# Editing a nanobody against a Nocardioides TlpA family protein disulfide reductase

The target is a TlpA family protein disulfide reductase from Nocardioides.

Target sequence: MAHWVRHRRTTLGGDSHTWRVIRLVNVAAALLLTSGCAAATHDQGSAGSEPDIVLGWQDGDGRAVDLPDGPFLEGGLTAPKPGEPVLINFWASTCGPCKAEMPLLERLSTGGVSVVGVTSDRYDSFARGAITKAGVTYPNERDFNRTYLRQFRGLVPMIAVPSSVVVVDGTVTRVHIGPFHSMKELRELTAPA

Starting nanobody (VHH), numbered sequentially along the chain: QVQLQESGGGLVQAGGSLRLSCAASGTTVSDYFMGWYRQAPGKQREWVAGIDRDGRKYYADFVKGRFTISRDNAKNTVFLQMNSLKPEDTAVYYCNRGDGFTPDSDTPWGKGTQVTVSS

The predicted pose of the binder on its target:
């Protein structure tokens, strides 16, 4: 298609007329002068742009989601009773802040809140190594292809970890972007409505 | 070799504004999660803002809408527009490429740019 158009220009004018025709090719020149739009759109012109993300606690949008259903690296997720929160934590073994918060998540889990991890690790061994080192006992599944994570597009980042969501009765009620620094944060995020 | 050079810092009164620049060489800023970090005297370096490959922008809670990250792919440069500056923003500011909120361990830090906000 483009090759066909390239050679039509030679038919539009003579030699010195070619320079005037080039100047009168205002469609292309005007488009070139204003075509900074293509360069300007390199930053944020895409359809479906999401609002800026601030780390910390945010309300969920109430969308329906599936809970992780395995296979889990260890154990499994017990189906929550009506009204019971499930905290879903997105992480990776290469993520320092993710590993640093795991002891807090373990304390929450042993304190009776359902916690499940979803890791983007390619290999079971890397995920298991981090889990073992942190002393984590709550269930984890691998989501290397991010198939599970995609349910949460618009709520959590698709690449940056850690992030957590709270699901109650199959819907996302709360979101936390970035690492947790205290049990107080976790208790507030998972408190009954 | 990846090199990151920060500039645009200075001395400013509280309530003022600065625009920081992070010029990169040996890497393409649009291929990575690019982040701004800061380190005040006697404190650990902390993450401030980030921009991912798709241009989605991320901010630490303490920013509270005062800073805006952006990038210019043609100049291979990331910016941090800092408005309504407070004395608590006084720090050396660094950029790095990273994996989300964590800088890449193989990328050396630049020298940073000093921001000083007087009360």
């Amino acid at each position: 298609m483009a090759h066909w158009v390239r050679h039509r220009r030679t038919t539009l004018g003579g030699d010195s007329h070619t320079w005037r025709v080039i100047r009168l090719v205002n469609v292309a020149a005007a488009l070139l002068l204003t075509s900074g739009c293509a360069a300007a759109t390199h930053d944020q012109g895409s359809a479906g742009s999401e609002p800026d993300i601030v780390l910390g606690w945010q309300d969920g949008d109430g969308r329906a989601v599936d809970l992780p259903d395995g296979p889990f690296l260890e154990g499994g997720l017990t189906a929550p009773k009506p009204g019971e929160p499930v905290l879903i934590n997105f992480w990776a073994s290469t993520c320092g802040p993710c590993k640093a918060e795991m002891p807090l998540l373990e304390r929450l889990s042993t304190g009776g809140v359902s916690v499940v991890g979803v890791t983007s690790d390619r290999y079971d061994s890397f995920a298991r190594g981090a889990i073992t080192k942190a002393g984590v006992t709550y269930p984890n599944e691998r989501d290397f292809n991010r198939t599970y994570l995609r349910q949460f597009r618009g709520l959590v980042p698709m690449i940056a970890v850690p992030s957590s969501v709270v699901v109650v009765d199959g819907t996302v009620t709360r979101v936390h972007i970035g690492p947790f620094h205290s049990m107080k944060e976790l208790r507030e995020l998972t408190a009954p409505a | 070799q990846v090199q990151l050079q920060e500039s645009g810092g200075g001395l400013v009164q509280a309530g003022g504004s600065l625009r920081l620049s992070c010029a990169a060489s040996g890497t393409t800023v649009s291929d990575y999660f690019m982040g701004w970090y800061r380190q005040a005297p006697g404190k650990q370096r902390e993450w401030v803002a980030g921009i991912d490959r798709d241009g989605r922008k991320y901010y630490a809670d303490f920013v509270k809408g005062r800073f805006t990250i952006s990038r210019d792919n043609a100049k291979n440069t990331v910016f941090l527009q800092m408005n309504s500056l407070k004395p608590e923003d006084t720090a050396v500011y660094y950029c790095n490429r990273g994996d989300g909120f964590t800088p890449d361990s193989d990328t050396p830090w630049g020298k940073g740019t000093q921001v000083t906000v007087s009360s």

All structures and binding outcomes here are computed predictions, and none has been measured experimentally.

## D99F

The first candidate replaces an acidic residue in the binder's CDR3 with an aromatic one. The starting design has no reliable pose, so D99 has no assignable contacts. D99F ranks worse and is dropped. Its placement is also uncertain, leaving no contacts to explain the result.

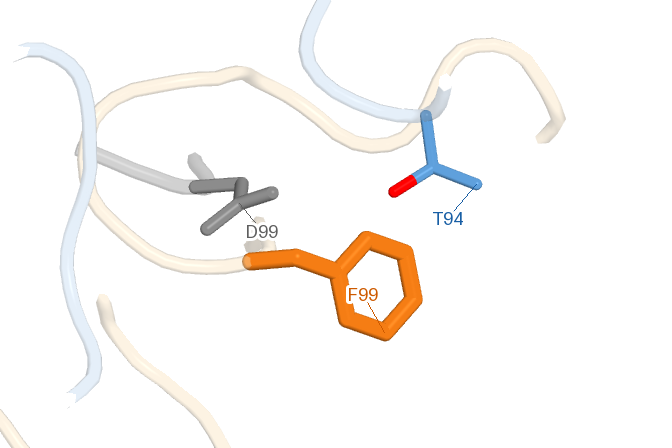
D99F is shown with target T94, with the old side chain in gray, the new one in orange and the target in blue. Only one of the repeated predictions is pictured each time, with dashes for its possible hydrogen bonds; the discussion ignores those that don't recur across predictions.

## R53Y

This edit exchanges a CDR2 arginine, also without assignable contacts, for tyrosine. It is predicted to be harmful, and the starting design remains the parent sequence. The binder still lacks a dependable position, so the cause is unclear.

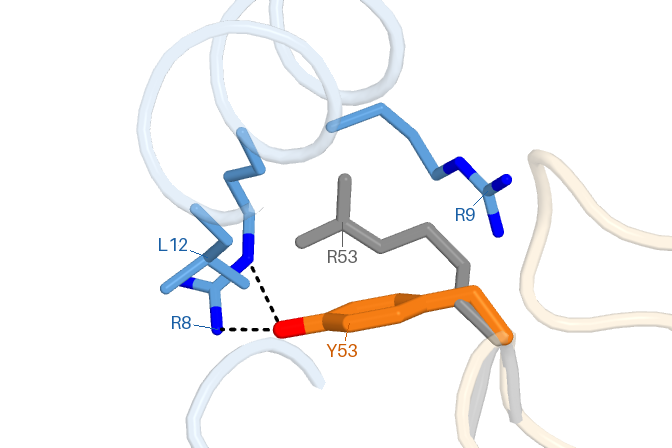
R53Y is shown with target R8, R9 and L12, with the old binder overlaid on the new pose.

## T102G

T102G removes the side chain of a CDR3 threonine whose partners are likewise unknown. The candidate ranks better and becomes the parent sequence. The binder now adopts a credible pose, in which G102 grazes target P97. So light a contact suggests that glycine helps indirectly, by making room or letting the loop bend in a way that threonine resists.

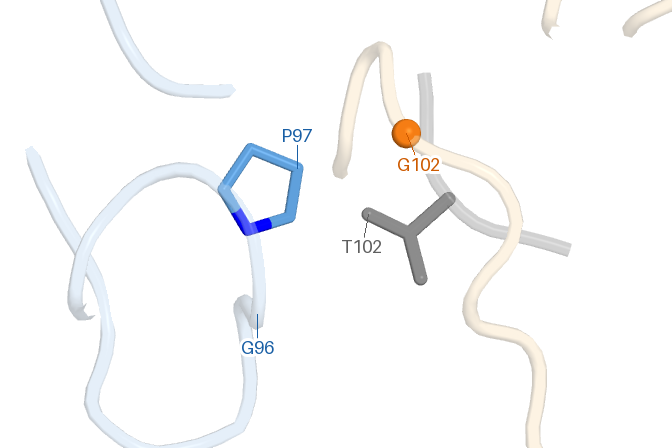
T102G is shown with target G96 and P97.

## G100A

Binder G100, in CDR3, lightly touches target A160 and V161, and alanine adds a methyl group there. The edit is predicted to destabilize the complex strongly and is discarded. The pose becomes uncertain, perhaps because a purely nonpolar side chain restricts the loop without offering a suitable interaction in return.

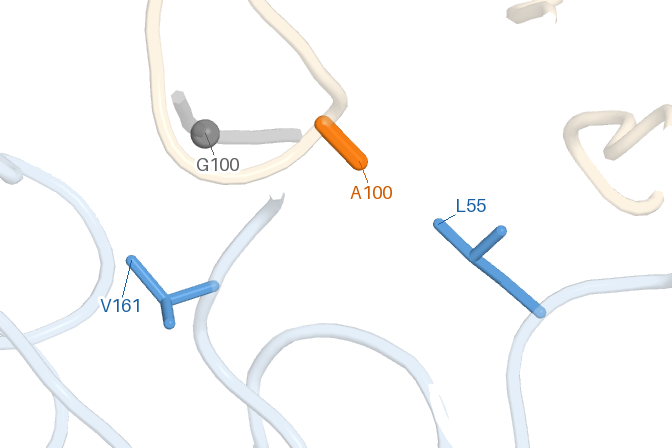
G100A is overlaid on the parent pose, with target L55 and V161.

## F101W

F101W enlarges a CDR3 ring that rests against target L55, P157, A160, V161, P162, I177 and G178. The F101 backbone also hydrogen bonds to that of V161. The candidate ranks far worse than the parent sequence. It cannot be placed reliably, which suggests that this hydrophobic pocket has too little room for an indole.

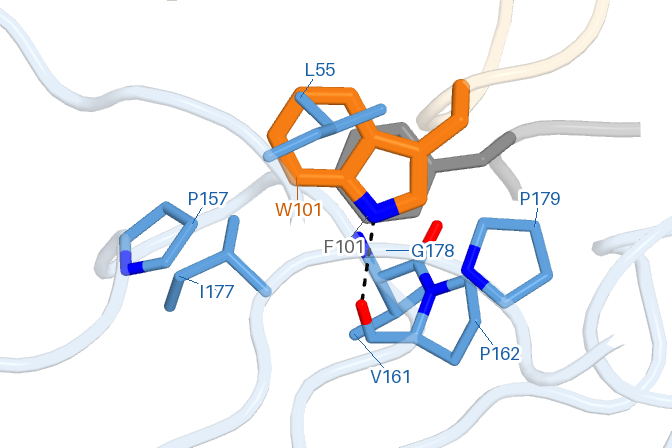
F101W is shown with target residues including L55, P157, V161 and I177.

## Y58F

In CDR2, binder Y58 lies against target I53, L55, P157 and I177. Y58F keeps the ring and removes only its hydroxyl. This is predicted to be very harmful, and no trustworthy pose remains. The hydroxyl appears to matter, but Y58 shows no hydrogen bond to the target, so the contacts do not explain why.

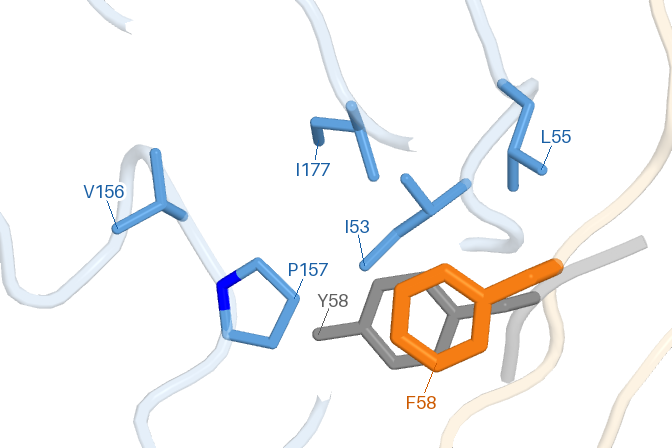
Y58F is shown with target I53, L55, V156, P157 and I177.

## Y58I+G100T

Branched side chains replace both Y58, on the hydrophobic patch around target I53 and P157, and G100, beside target A160 and V161. The pair ranks far worse and has no well-defined placement. Isoleucine may fail to cover the patch as a flat ring does, or threonine may crowd CDR3, but their effects cannot be separated.

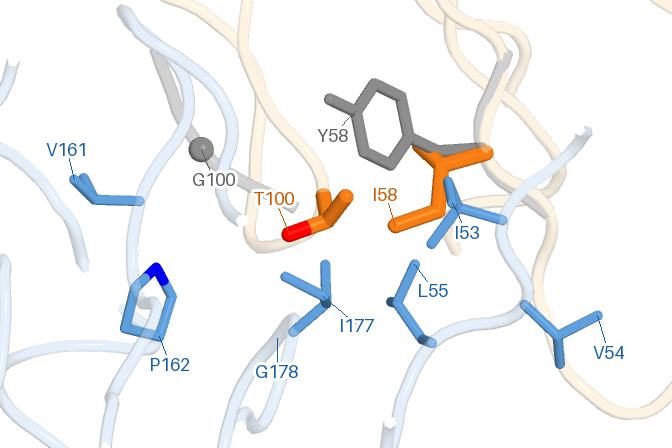
Y58I+G100T is overlaid on the parent pose, with target residues including I53, L55, V161 and I177.

## G100R

This candidate puts a long, positively charged side chain where G100 skims target A160 and V161. It is predicted to destabilize the complex greatly. No new contacts can be assigned, and arginine is plausibly too bulky for this position, where neither target neighbor offers an opposite charge.

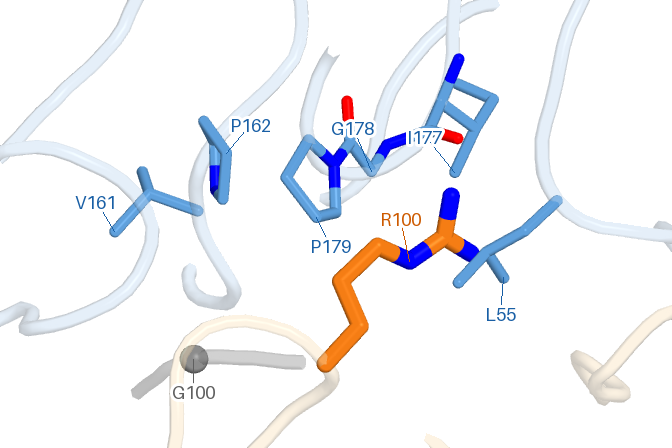
G100R is overlaid on the parent pose, with target residues including L55, V161, P162 and I177.

## K57H

Histidine replaces K57, a CDR2 residue that meets the target through a backbone-to-backbone hydrogen bond with I53. The edit is predicted to be harmless, ranking about the same, and the parent sequence keeps lysine. In a shifted pose, H57 retains the backbone bond and adds a hydrogen bond to target D52. The backbone, which both residues supply equally, probably does the useful work here.

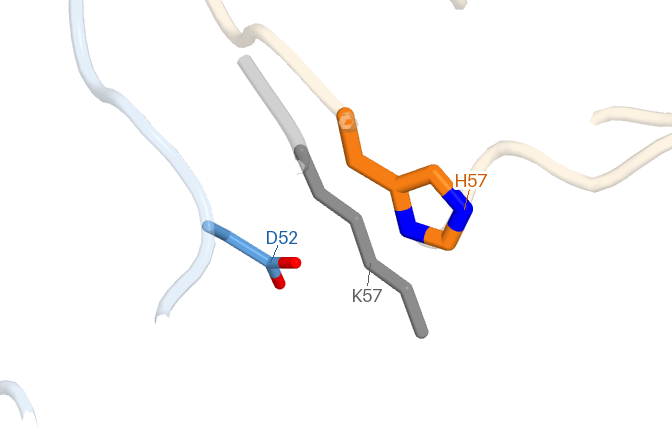
K57H is shown with target D52.

## D99N+F101S

D99N neutralizes a residue that hydrogen bonds to target T94 and pairs its backbone with that of target V161. F101S removes the ring from the pocket around target P157, P162 and I177. Together they are predicted to be very harmful, and the pose becomes unreliable. An emptied hydrophobic pocket is a likely cause, although D99N may contribute.

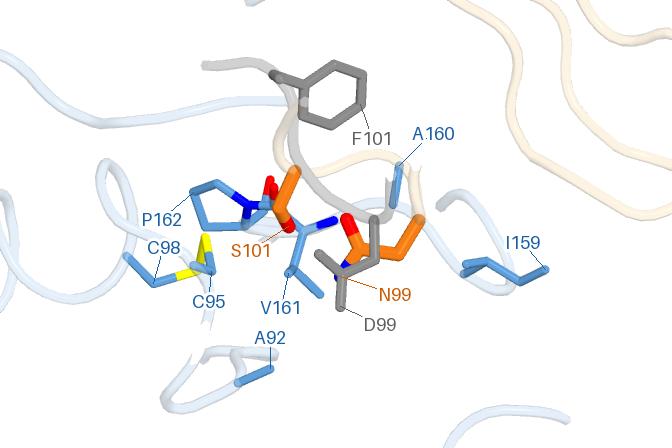
D99N+F101S is overlaid on the parent pose, with target residues including C95, A160, V161 and P162.

## R53S+Y58I

Both edits fall in CDR2, where R53 leans on target I159 and Y58 covers target I53, L55, P157 and I177. The candidate ranks far worse, with no dependable placement. Shortening both side chains may remove too much packing surface, but neither edit is tested alone.

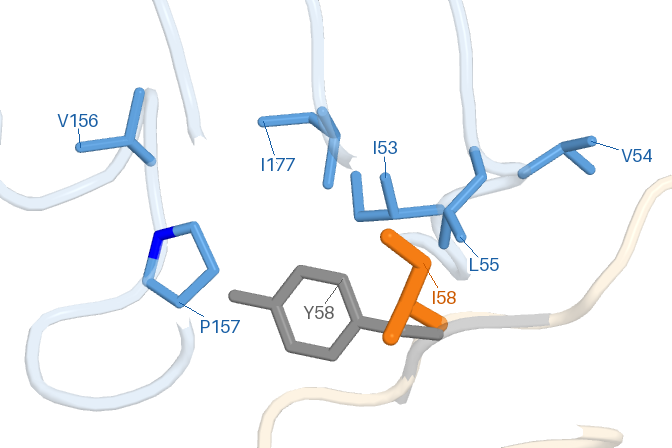
Y58I is overlaid on the parent pose, with target residues including I53, L55, P157 and I177.

## G100F+G102T

Two CDR3 glycines gain side chains: G100, which brushes target A160 and V161, and G102, which brushes target P97. A large destabilization of the complex is predicted, and the binder's position is again uncertain. G102T undoes the earlier gain and phenylalanine may overfill position 100, though the share of each is unknown.

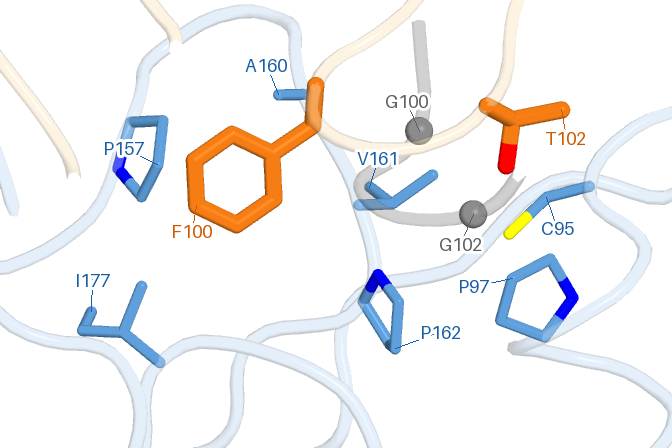
G100F+G102T is overlaid on the parent pose, with target residues including C95, P97, A160 and V161.

## F101G

F101G deletes the side chain that fills the pocket lined by target L55, P157, V161, P162 and I177. It ranks far worse, and the parent sequence still carries only T102G. No credible pose survives. Glycine could in principle keep the backbone bond to V161, so the loss points to a need for the ring itself.

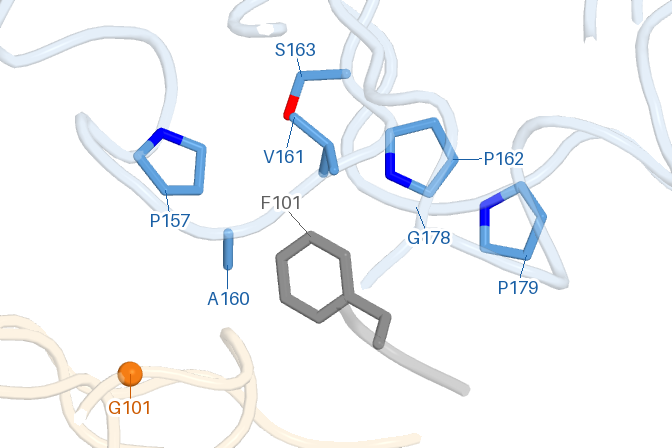
F101G is overlaid on the parent pose, with target residues including P157, A160, V161 and P162.

## G100S

Serine introduces a small polar side chain at G100, which has only glancing contact with target A160 and V161. The edit is predicted to stabilize the complex strongly and joins T102G in the parent sequence.

The pose shifts, and S100 sits against target C95 and V161. Elsewhere, binder F33 gains packing with target I159, while binder D99 loses its hydrogen bond to target T94. Added bulk alone is an unlikely explanation, since alanine and arginine rank far worse, as do the pairs containing threonine or phenylalanine. A hydroxyl on a small, unbranched side chain may let the loop seat more favorably, although no serine hydrogen bond to the target appears.

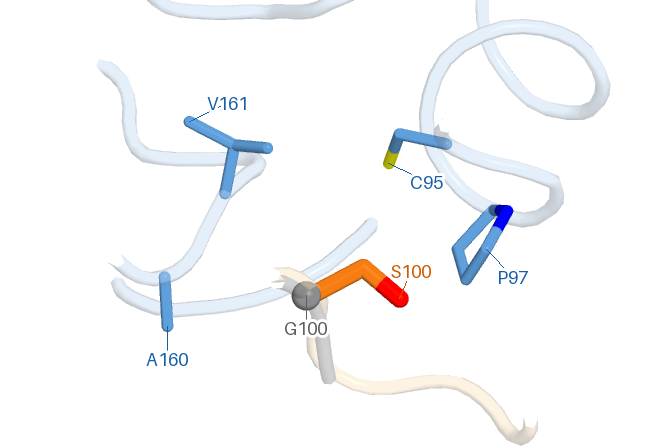
G100S is shown with target C95, P97, A160 and V161, with the old binder overlaid on the new pose.

## D31E+D99F

D31E lengthens an acidic CDR1 residue that just reaches target I159. D99F places a ring at a position that now contributes only its backbone bond to target V161. The candidate ranks better, and both edits are kept.

With another shift in pose, F99 retains the backbone bond and rests against target T94, while E31 still only grazes I159. The new packing is a plausible source of the gain, but the two edits are not separated in this parent sequence. D99F alone ranks worse in the starting design, so its effect may depend on the surrounding loop or on D31E.

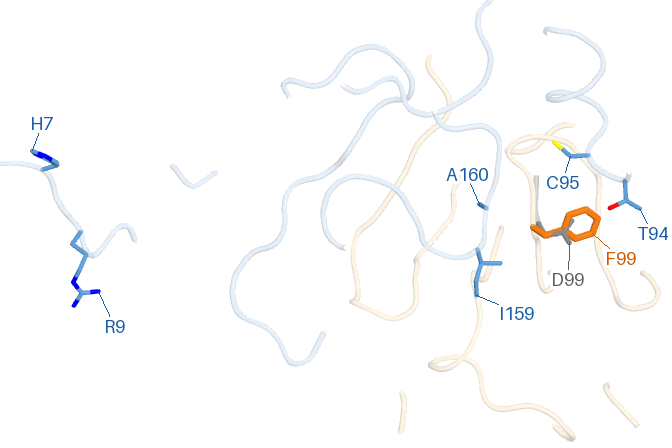
D99F is shown with target residues including T94, C95, I159 and A160.

## D31E+D99F+G100S+T102G

The best design overall carries these four edits. It ranks far better than the starting design, and its interface is predicted with confidence.

Final sequence: QVQLQESGGGLVQAGGSLRLSCAASGTTVSEYFMGWYRQAPGKQREWVAGIDRDGRKYYADFVKGRFTISRDNAKNTVFLQMNSLKPEDTAVYYCNRGFSFGPDSDTPWGKGTQVTVSS

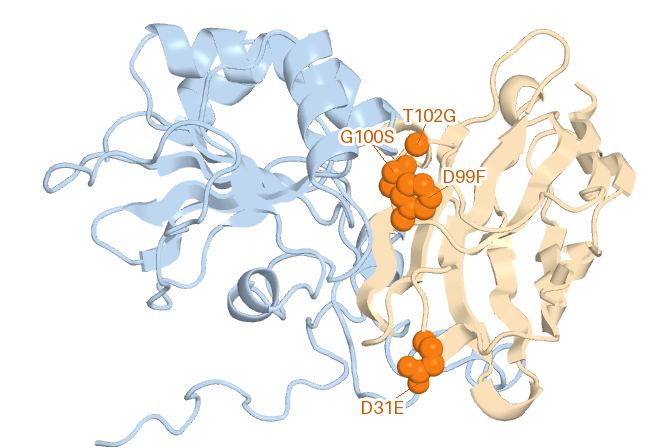
The whole final complex is shown with the target in pale blue, the binder in pale orange and the side chains that differ from the start as orange spheres.

## What the predictions favor for this target

The predictions favor a CDR3 that places F101 in the hydrophobic pocket around target L55, P157, V161, P162 and I177, with the backbones of binder residues 99 and 101 hydrogen bonded to V161. The ring's neighbors are best kept small, with serine at 100, against target C95, and glycine at 102. In that setting, F99 against target T94 is favored together with E31.

CDR2 supplies a second modelled anchor. Tyrosine is preferred at 58, over target I53, P157 and I177, while the backbones of binder K57 and Y59 pair with the target's I53 to L55 segment. Position 57 accepts lysine or histidine. The final model also has binder F33 and R53 against target I159, framework W47 against target L55, and a salt bridge from binder D54 to target R153, although no candidate isolates the value of these contacts.

The predictions argue against enlarging or removing the F101 ring, taking the hydroxyl from Y58, restoring threonine at 102, and placing a nonpolar or bulky side chain at 100. Close chemical relatives should not be assumed interchangeable here, since a single hydroxyl separates very different predicted outcomes at both 58 and 100.